Mutating a minibinder against an HsdR N-terminal domain protein

The target is a type I restriction enzyme HsdR N-terminal domain-containing protein from Saprospiraceae.

Target sequence: MNGLNIDFNKFIPVLKRNSQQQIFDPIRRKWIHENPEEIVRQVFILYLNQELNYSLARIAVEKQLIYNQMKRRFDLVVYNKSAEPHILIECKAPMVDFGQSTFDQAARYNMILKAPYLCITNGLYTYAAAIRFETQSFDFITALPEYPF

Starting binder sequence: QRDTREDLREMQPFVRALLAAIRRLLRRMERRGRENGGMTPDERREYQQFKFMFQSISWFLDNMDRLFDEDPEEYRQHRDFAERVARRNRRKLQ

Folding the sequences together gives this model.
Amino acid sequence: MNGLNIDFNKFIPVLKRNSQQQIFDPIRRKWIHENPEEIVRQVFILYLNQELNYSLARIAVEKQLIYNQMKRRFDLVVYNKSAEPHILIECKAPMVDFGQSTFDQAARYNMILKAPYLCITNGLYTYAAAIRFETQSFDFITALPEYPF
Amino acid sequence: QRDTREDLREMQPFVRALLAAIRRLLRRMERRGRENGGMTPDERREYQQFKFMFQSISWFLDNMDRLFDEDPEEYRQHRDFAERVARRNRRKLQ
Repeated sequence: MNGLNIDFNKFIPVLKRNSQQQIFDPIRRKWIHENPEEIVRQVFILYLNQELNYSLARIAVEKQLIYNQMKRRFDLVVYNKSAEPHILIECKAPMVDFGQSTFDQAARYNMILKAPYLCITNGLYTYAAAIRFETQSFDFITALPEYPF
Repeated sequence: QRDTREDLREMQPFVRALLAAIRRLLRRMERRGRENGGMTPDERREYQQFKFMFQSISWFLDNMDRLFDEDPEEYRQHRDFAERVARRNRRKLQ
């Protein structure tokens, strides 16, 4: 088995919601219209913070990264203590399927961005990989890196 | 052209029935877990997945008319997902 076993439902009650169908984003500190992809993103932020103890200060939302004229926007970027991208995360709505080819494409692009971990989730399935830059390959992992890093 | 307003009207009761079936399945899984002294890791993963599917499909029901009118591609993605969940889990959802 190649995926992470995360109970996203644990964090649904923790989401801050209002009567205008909005979810509060604690990273960007604003209310965002609720939709399935946003629910997945916000639940994943809570998972990182409350279960894995990642500091919210290390997490950026919808961040564009640029290296050597290459641009890529990720739903979440987790930074290490040196303020370098450490984990690049894509959040998709539950109805969006993804597979190995999605990881292959992201991994090739990430070789330029130099983050050692990549993660993709749709709330039903979550896959992560450790990038091996020296061999231009990756290995699926079953747990994200332990904090602090 | 593919998704007439009549098809939309038929989709609403289908999704409601699907949500009701998923809710019944979740209740059965909860009862069996209590009776058996807990769920196995595989059973809990499946339970958690159905719970999250329920939430996502509930959102679709609440937004179905808007998506049909404003974003037909997204509407079709949600429709296809709901139909796929029903088809792949037919025996469990009976």

All structures and effects described here come from comparing computer predictions, and none is an experimental measurement.

The first variant combines p.Gln49Asn and p.Phe81Tyr, and the predicted effect is strongly negative. In the starting binder, Gln49 on helix 2 hydrogen bonds to the backbone of target Leu124, while Phe81 on helix 3 rests against target Pro94, Met95 and Leu124. The variant cannot be placed reliably on the target, so there are no new contacts to inspect. Asparagine may be too short to reach that backbone, or the tyrosine hydroxyl may sit badly among nonpolar neighbours, but the two cannot be separated here. The starting design stays.

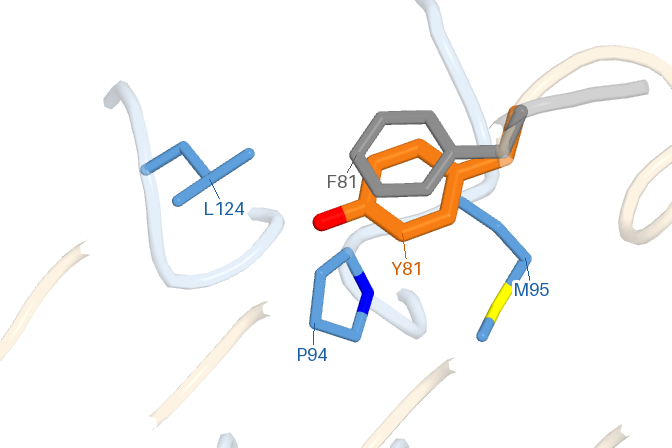
Binder p.Phe81Tyr beside target Pro94, Met95 and Leu124, with the old side chain in gray, the new one in orange and target residues in blue. In every panel, a dashed line is a polar contact in that particular model; only those that persist from model to model count as bonds in the text.

Next comes p.Pro13Ala, with a positive predicted effect. This position is on binder helix 1, and neither residue makes a lasting contact with the target, so the contacts do not explain the gain. Proline lacks the backbone NH used in helical hydrogen bonding, whereas alanine favors helices, so a better-formed binder is a plausible cause. Ala13 is carried forward.

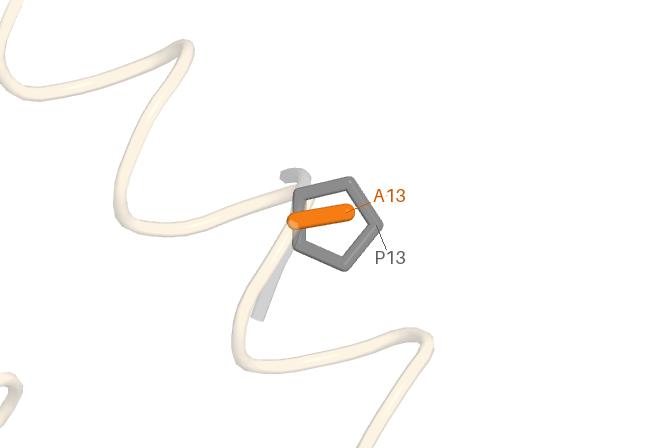
Binder p.Pro13Ala, with no target residue near enough to be drawn.

For p.Phe81Trp, the predicted effect is positive against the best design so far. The tryptophan keeps the contacts with target Pro94 and Met95 but gives up Leu124. Its broader ring may cover the proline and methionine well enough to outweigh that loss. Position 81 can evidently take something larger than phenylalanine, so bulk alone is an unlikely explanation for the tyrosine-containing variant. Trp81 is kept alongside Ala13.

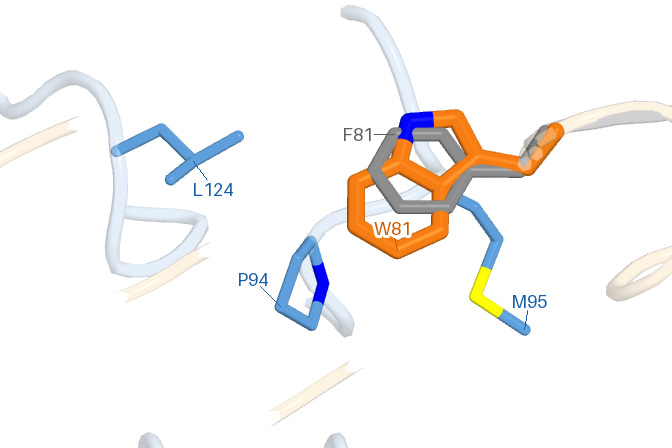
Binder p.Phe81Trp with target Pro94, Met95 and Leu124.

The mutation p.Arg45Gln comes out neutral in the prediction. Arg45, on binder helix 2, only grazes target Asn5 at this stage, and glutamine similarly brushes Leu4 and Asn5. Such a light contact seems to have little need for a positive charge. Arg45 remains.

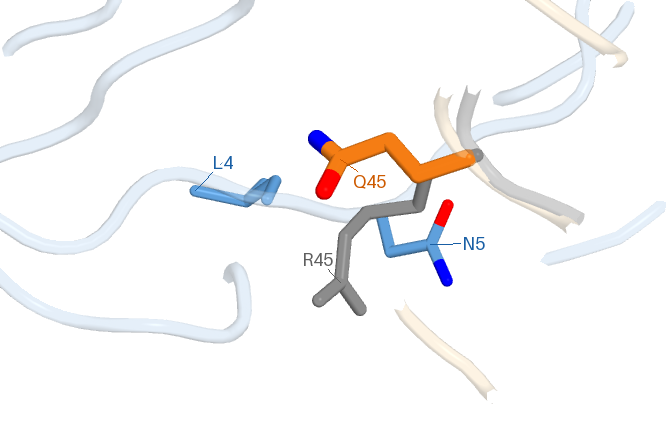
Binder p.Arg45Gln near target Leu4 and Asn5.

Making p.Gln55Phe and p.Ser56Ile together has a positive predicted effect. Both positions are on binder helix 2. Gln55 only skims target Ile12 and Ile39, whereas Phe55 lies against both and also meets Arg17. Ser56 contacts target Pro94, and Ile56 extends that to Pro36 and Ile39. A turn further along, binder Trp59 gains a hydrogen bond to target Glu34 and a contact with Ile39.

The likely reason is that two polar side chains facing isoleucines and prolines give way to hydrophobic ones that bury more of this surface. Neither mutation is tested alone, so the credit belongs to the pair. Both join Ala13 and Trp81 in the best design so far.

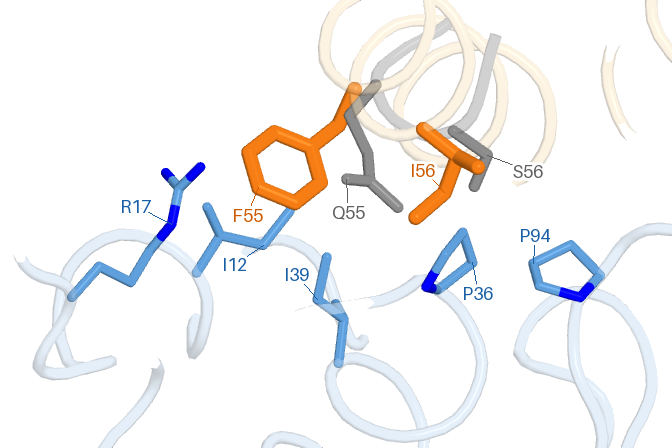
Binder p.Gln55Phe and p.Ser56Ile with target Ile12, Arg17, Pro36, Ile39 and Pro94.

With p.Gln48Asn, the predicted effect is negligible. On binder helix 2, either amide sits against target Asp7, and a backbone hydrogen bond with target Asn9 is present in both cases. Shortening the side chain apparently leaves the useful interactions intact. Gln48 stays.

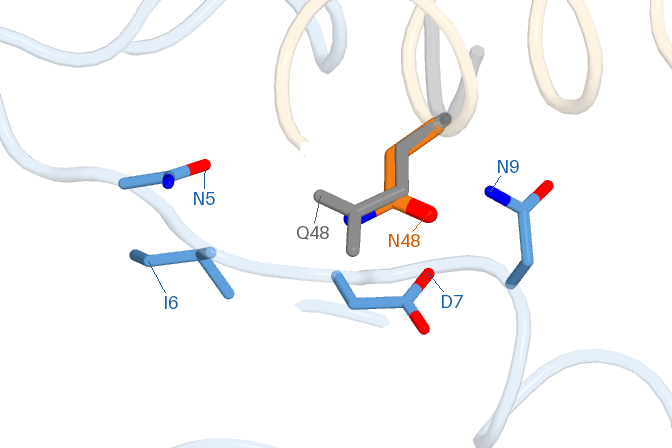
Binder p.Gln48Asn beside target Asn5, Ile6, Asp7 and Asn9.

The predicted effect of p.Lys51Arg is also neutral. Both long, positively charged side chains lean on target Asn9 from helix 2, and arginine finds no new partner. Neighbouring binder Phe52 loses its contact with target Pro94 at no evident cost. The mutation is not kept.

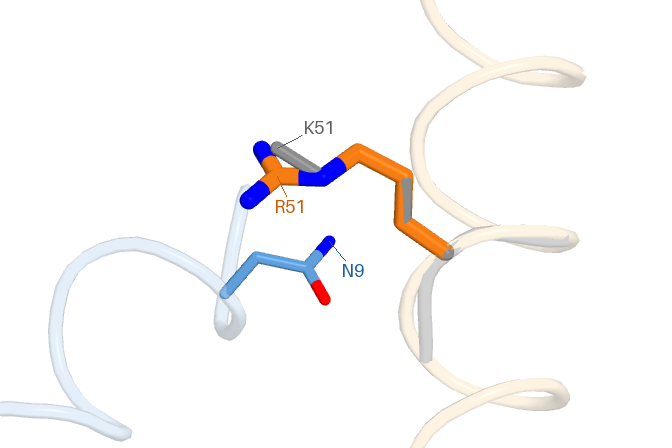
Binder p.Lys51Arg next to target Asn9.

Further along helix 2, p.Arg66Tyr has no appreciable predicted effect. Arg66 has only glancing contact with target Gln21 and His33, and tyrosine makes no persistent contact at all. Binder Phe52 again lets go of target Pro94. An aromatic ring probably has little to bury at this edge of the interface, and Arg66 is retained.

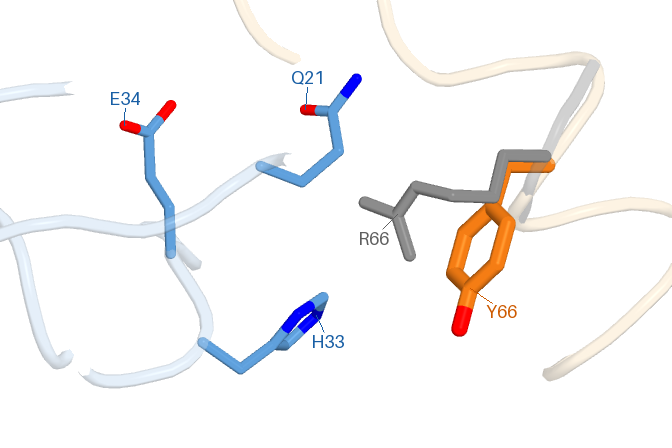
Binder p.Arg66Tyr near target Gln21, His33 and Glu34.

Then comes p.Met53Arg, whose predicted effect is neutral. Met53 on binder helix 2 lies against target Leu124, and so does arginine. The aliphatic stem of arginine can presumably stand in for methionine while its charged tip stays in water. With nothing gained, Met53 stays.

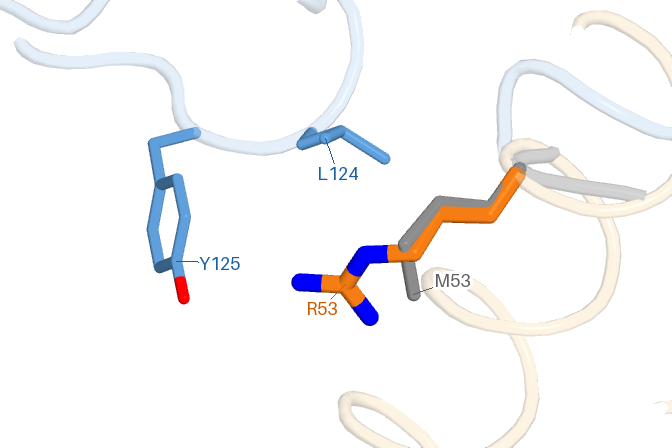
Binder p.Met53Arg with target Leu124 and Tyr125.

Combining p.Lys51Arg and p.Met53Arg leaves the prediction essentially unchanged. Position 51 still touches target Asn9, and position 53 still touches target Leu124. The two mutations are tolerated together as they are separately, and the pair is not adopted.

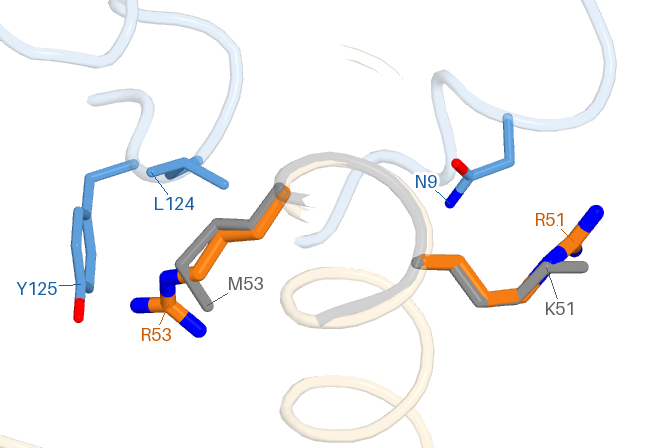
Binder p.Met53Arg and p.Lys51Arg with target Asn9, Leu124 and Tyr125.

Pairing p.Gln48Asn with p.Lys51Arg gives a neutral predicted effect too. Asn48 preserves the contact with target Asp7 and the backbone hydrogen bond with Asn9, while Arg51 takes the place of lysine against Asn9. These conservative swaps reproduce the existing interactions, and the best design so far stands.

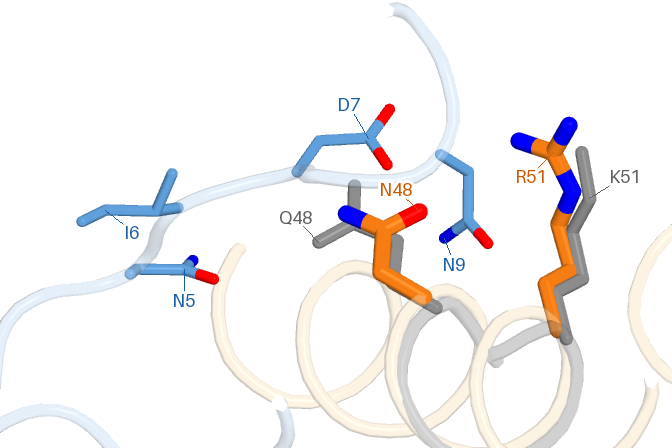
Binder p.Gln48Asn and p.Lys51Arg with target Asn5, Ile6, Asp7 and Asn9.

When p.Lys51Arg is joined by p.Asn63Arg, the predicted effect is close to nil. Arg51 stays against target Asn9. Asn63, on binder helix 2, scarcely reaches target Gln21, whereas Arg63 forms a salt bridge with target Glu34 but also comes close to the positive charge of target Arg17. Elsewhere, binder Gln49 settles against target Leu124, binder Arg66 hydrogen bonds to target Gln21, and binder Phe55 loses target Arg17. Attraction and repulsion may roughly cancel, which is a reason to check the charges around any new salt bridge. Neither mutation is kept.

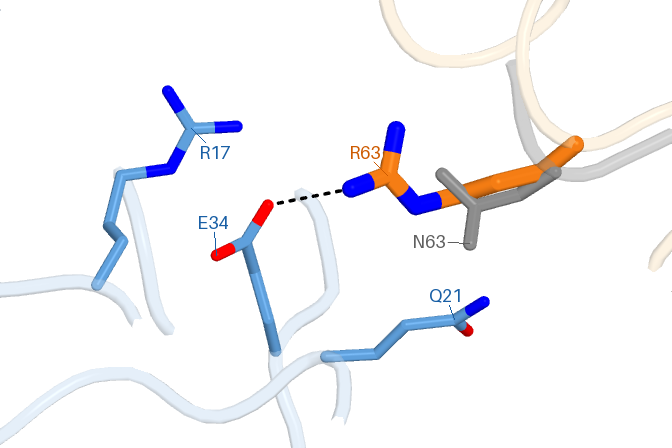
Binder p.Asn63Arg among target Arg17, Gln21 and Glu34.

The variant with p.Arg45Lys and p.Phe52Gln has a strongly negative predicted effect. In the best design so far, Arg45 rests on target Met1 and Asn5, while lysine holds no stable contact. Phe52, on helix 2, nestles among target Phe8, Ile12, Val40, Pro94, Gly123 and Leu124 and has a backbone hydrogen bond with Asn9. Glutamine retains only Phe8. The losses spread, as binder Gln49 and Met53 both part from target Leu124 and binder Ile56 leaves target Pro36, although binder Trp81 regains Leu124.

The likelier culprit is p.Phe52Gln, since a polar amide is a poor substitute for a ring in a hydrophobic pocket and position 45 tolerated glutamine earlier. That remains an inference, because the mutations come together. Both are discarded.

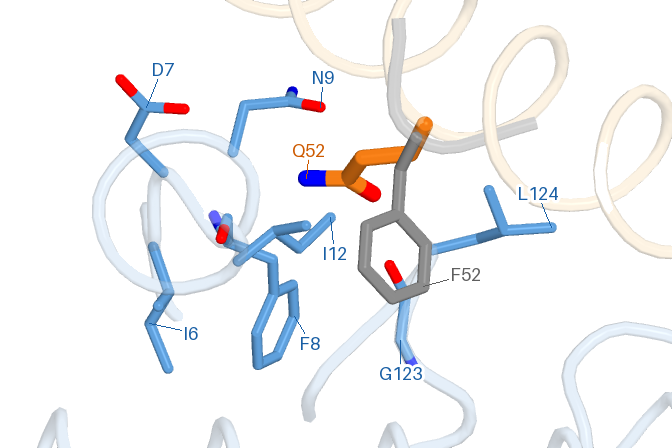
Binder p.Phe52Gln with target Ile6, Asp7, Phe8, Asn9, Ile12, Gly123 and Leu124.

For p.Arg44Lys, the prediction shows no real change. Neither side chain engages the target consistently from this spot on helix 2, and the charge is conserved. Binder Gln49 picks up side-chain contact with target Leu124 without apparent benefit. Arg44 stays.

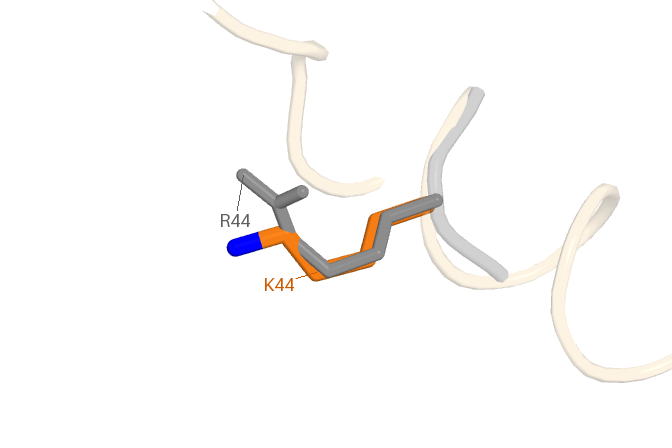
Binder p.Arg44Lys, with no target residue close enough to show.

Together, p.Gln48Asn and p.Ile57Leu have a neutral predicted effect. Asn48 maintains the interactions with target Asp7 and Asn9, and position 57 on helix 2 has no sustained target contact with either residue. Binder Pro41 gains a backbone hydrogen bond with target Asn5 and binder Gln49 leans on target Leu124, while binder Phe55 loses target Arg17. These shifts seem to add up to little, and the variant is set aside.

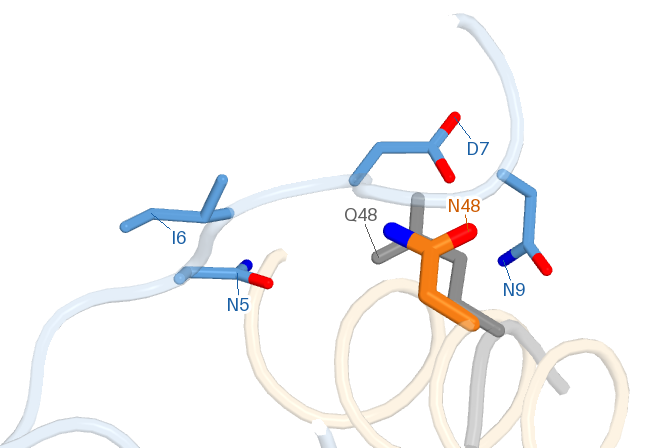
Binder p.Gln48Asn near target Asn5, Ile6, Asp7 and Asn9.

The predicted effect of p.Gln48Asn with p.Asn63Arg is likewise neutral. Asn48 behaves as before, and Arg63 again trades a faint contact with target Gln21 for a salt bridge to Glu34 and proximity to Arg17. The shifts at binder Pro41, Gln49 and Phe55 match those of the previous variant. Arg63 brings no net gain with either partner mutation, which fits the idea of offsetting charges. Neither mutation is carried forward.

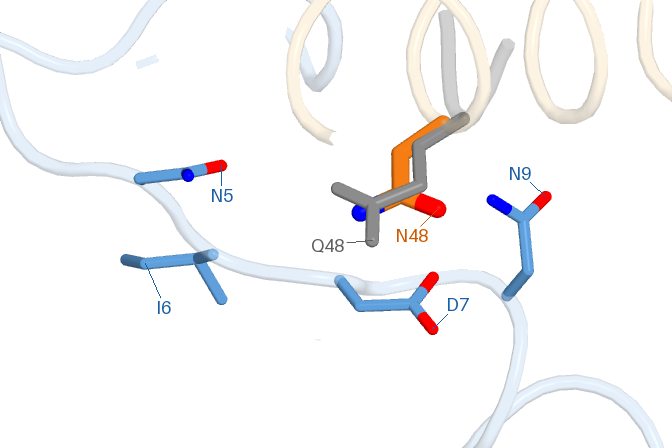
Binder p.Gln48Asn alongside target Asn5, Ile6, Asp7 and Asn9.

The best design overall carries p.Pro13Ala, p.Gln55Phe, p.Ser56Ile and p.Phe81Trp. Its predicted improvement over the start is large, and its interface is modelled with confidence.

Final binder sequence: QRDTREDLREMQAFVRALLAAIRRLLRRMERRGRENGGMTPDERREYQQFKFMFFIISWFLDNMDRLFDEDPEEYRQHRDWAERVARRNRRKLQ

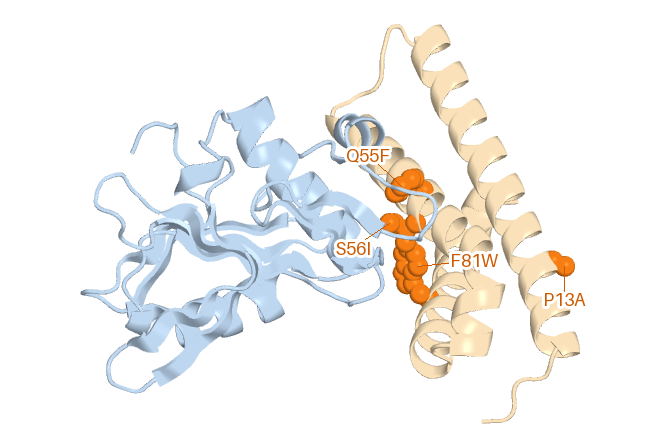
The whole final complex, with the target in pale blue, the binder in pale orange and side chains that differ from the start as orange spheres.

For this target, the predictions favor a hydrophobic face on binder helix 2. Its centre is an aromatic residue at position 52, in the pocket lined by target Phe8, Ile12, Val40, Pro94 and Leu124. Beside it, Phe55 and Ile56 together cover target Ile12, Pro36, Ile39 and Pro94, and Trp59 lies over Glu34 to Pro36 and Ile39. On helix 3, tryptophan is preferred to phenylalanine at position 81, against target Pro94 and Met95. Away from the interface, alanine is favored over proline at position 13.

Polar contacts surround this core. Binder Gln49 hydrogen bonds to the backbone of target Leu124. In the final model, binder His78 touches target Pro36 and Met95, binder Arg84 hydrogen bonds to the Met95 backbone, and binder Arg88 forms a salt bridge with target Asp97, though these three are never varied. Position 48 accepts either amide, 51 either lysine or arginine, and 53 either methionine or arginine, while the swaps tried at 44, 57, 63 and 66 offer no predicted gain. The predictions argue against p.Gln49Asn with p.Phe81Tyr and against p.Arg45Lys with p.Phe52Gln, and the clearest inferred risk is putting a polar side chain into the pocket that Phe52 fills.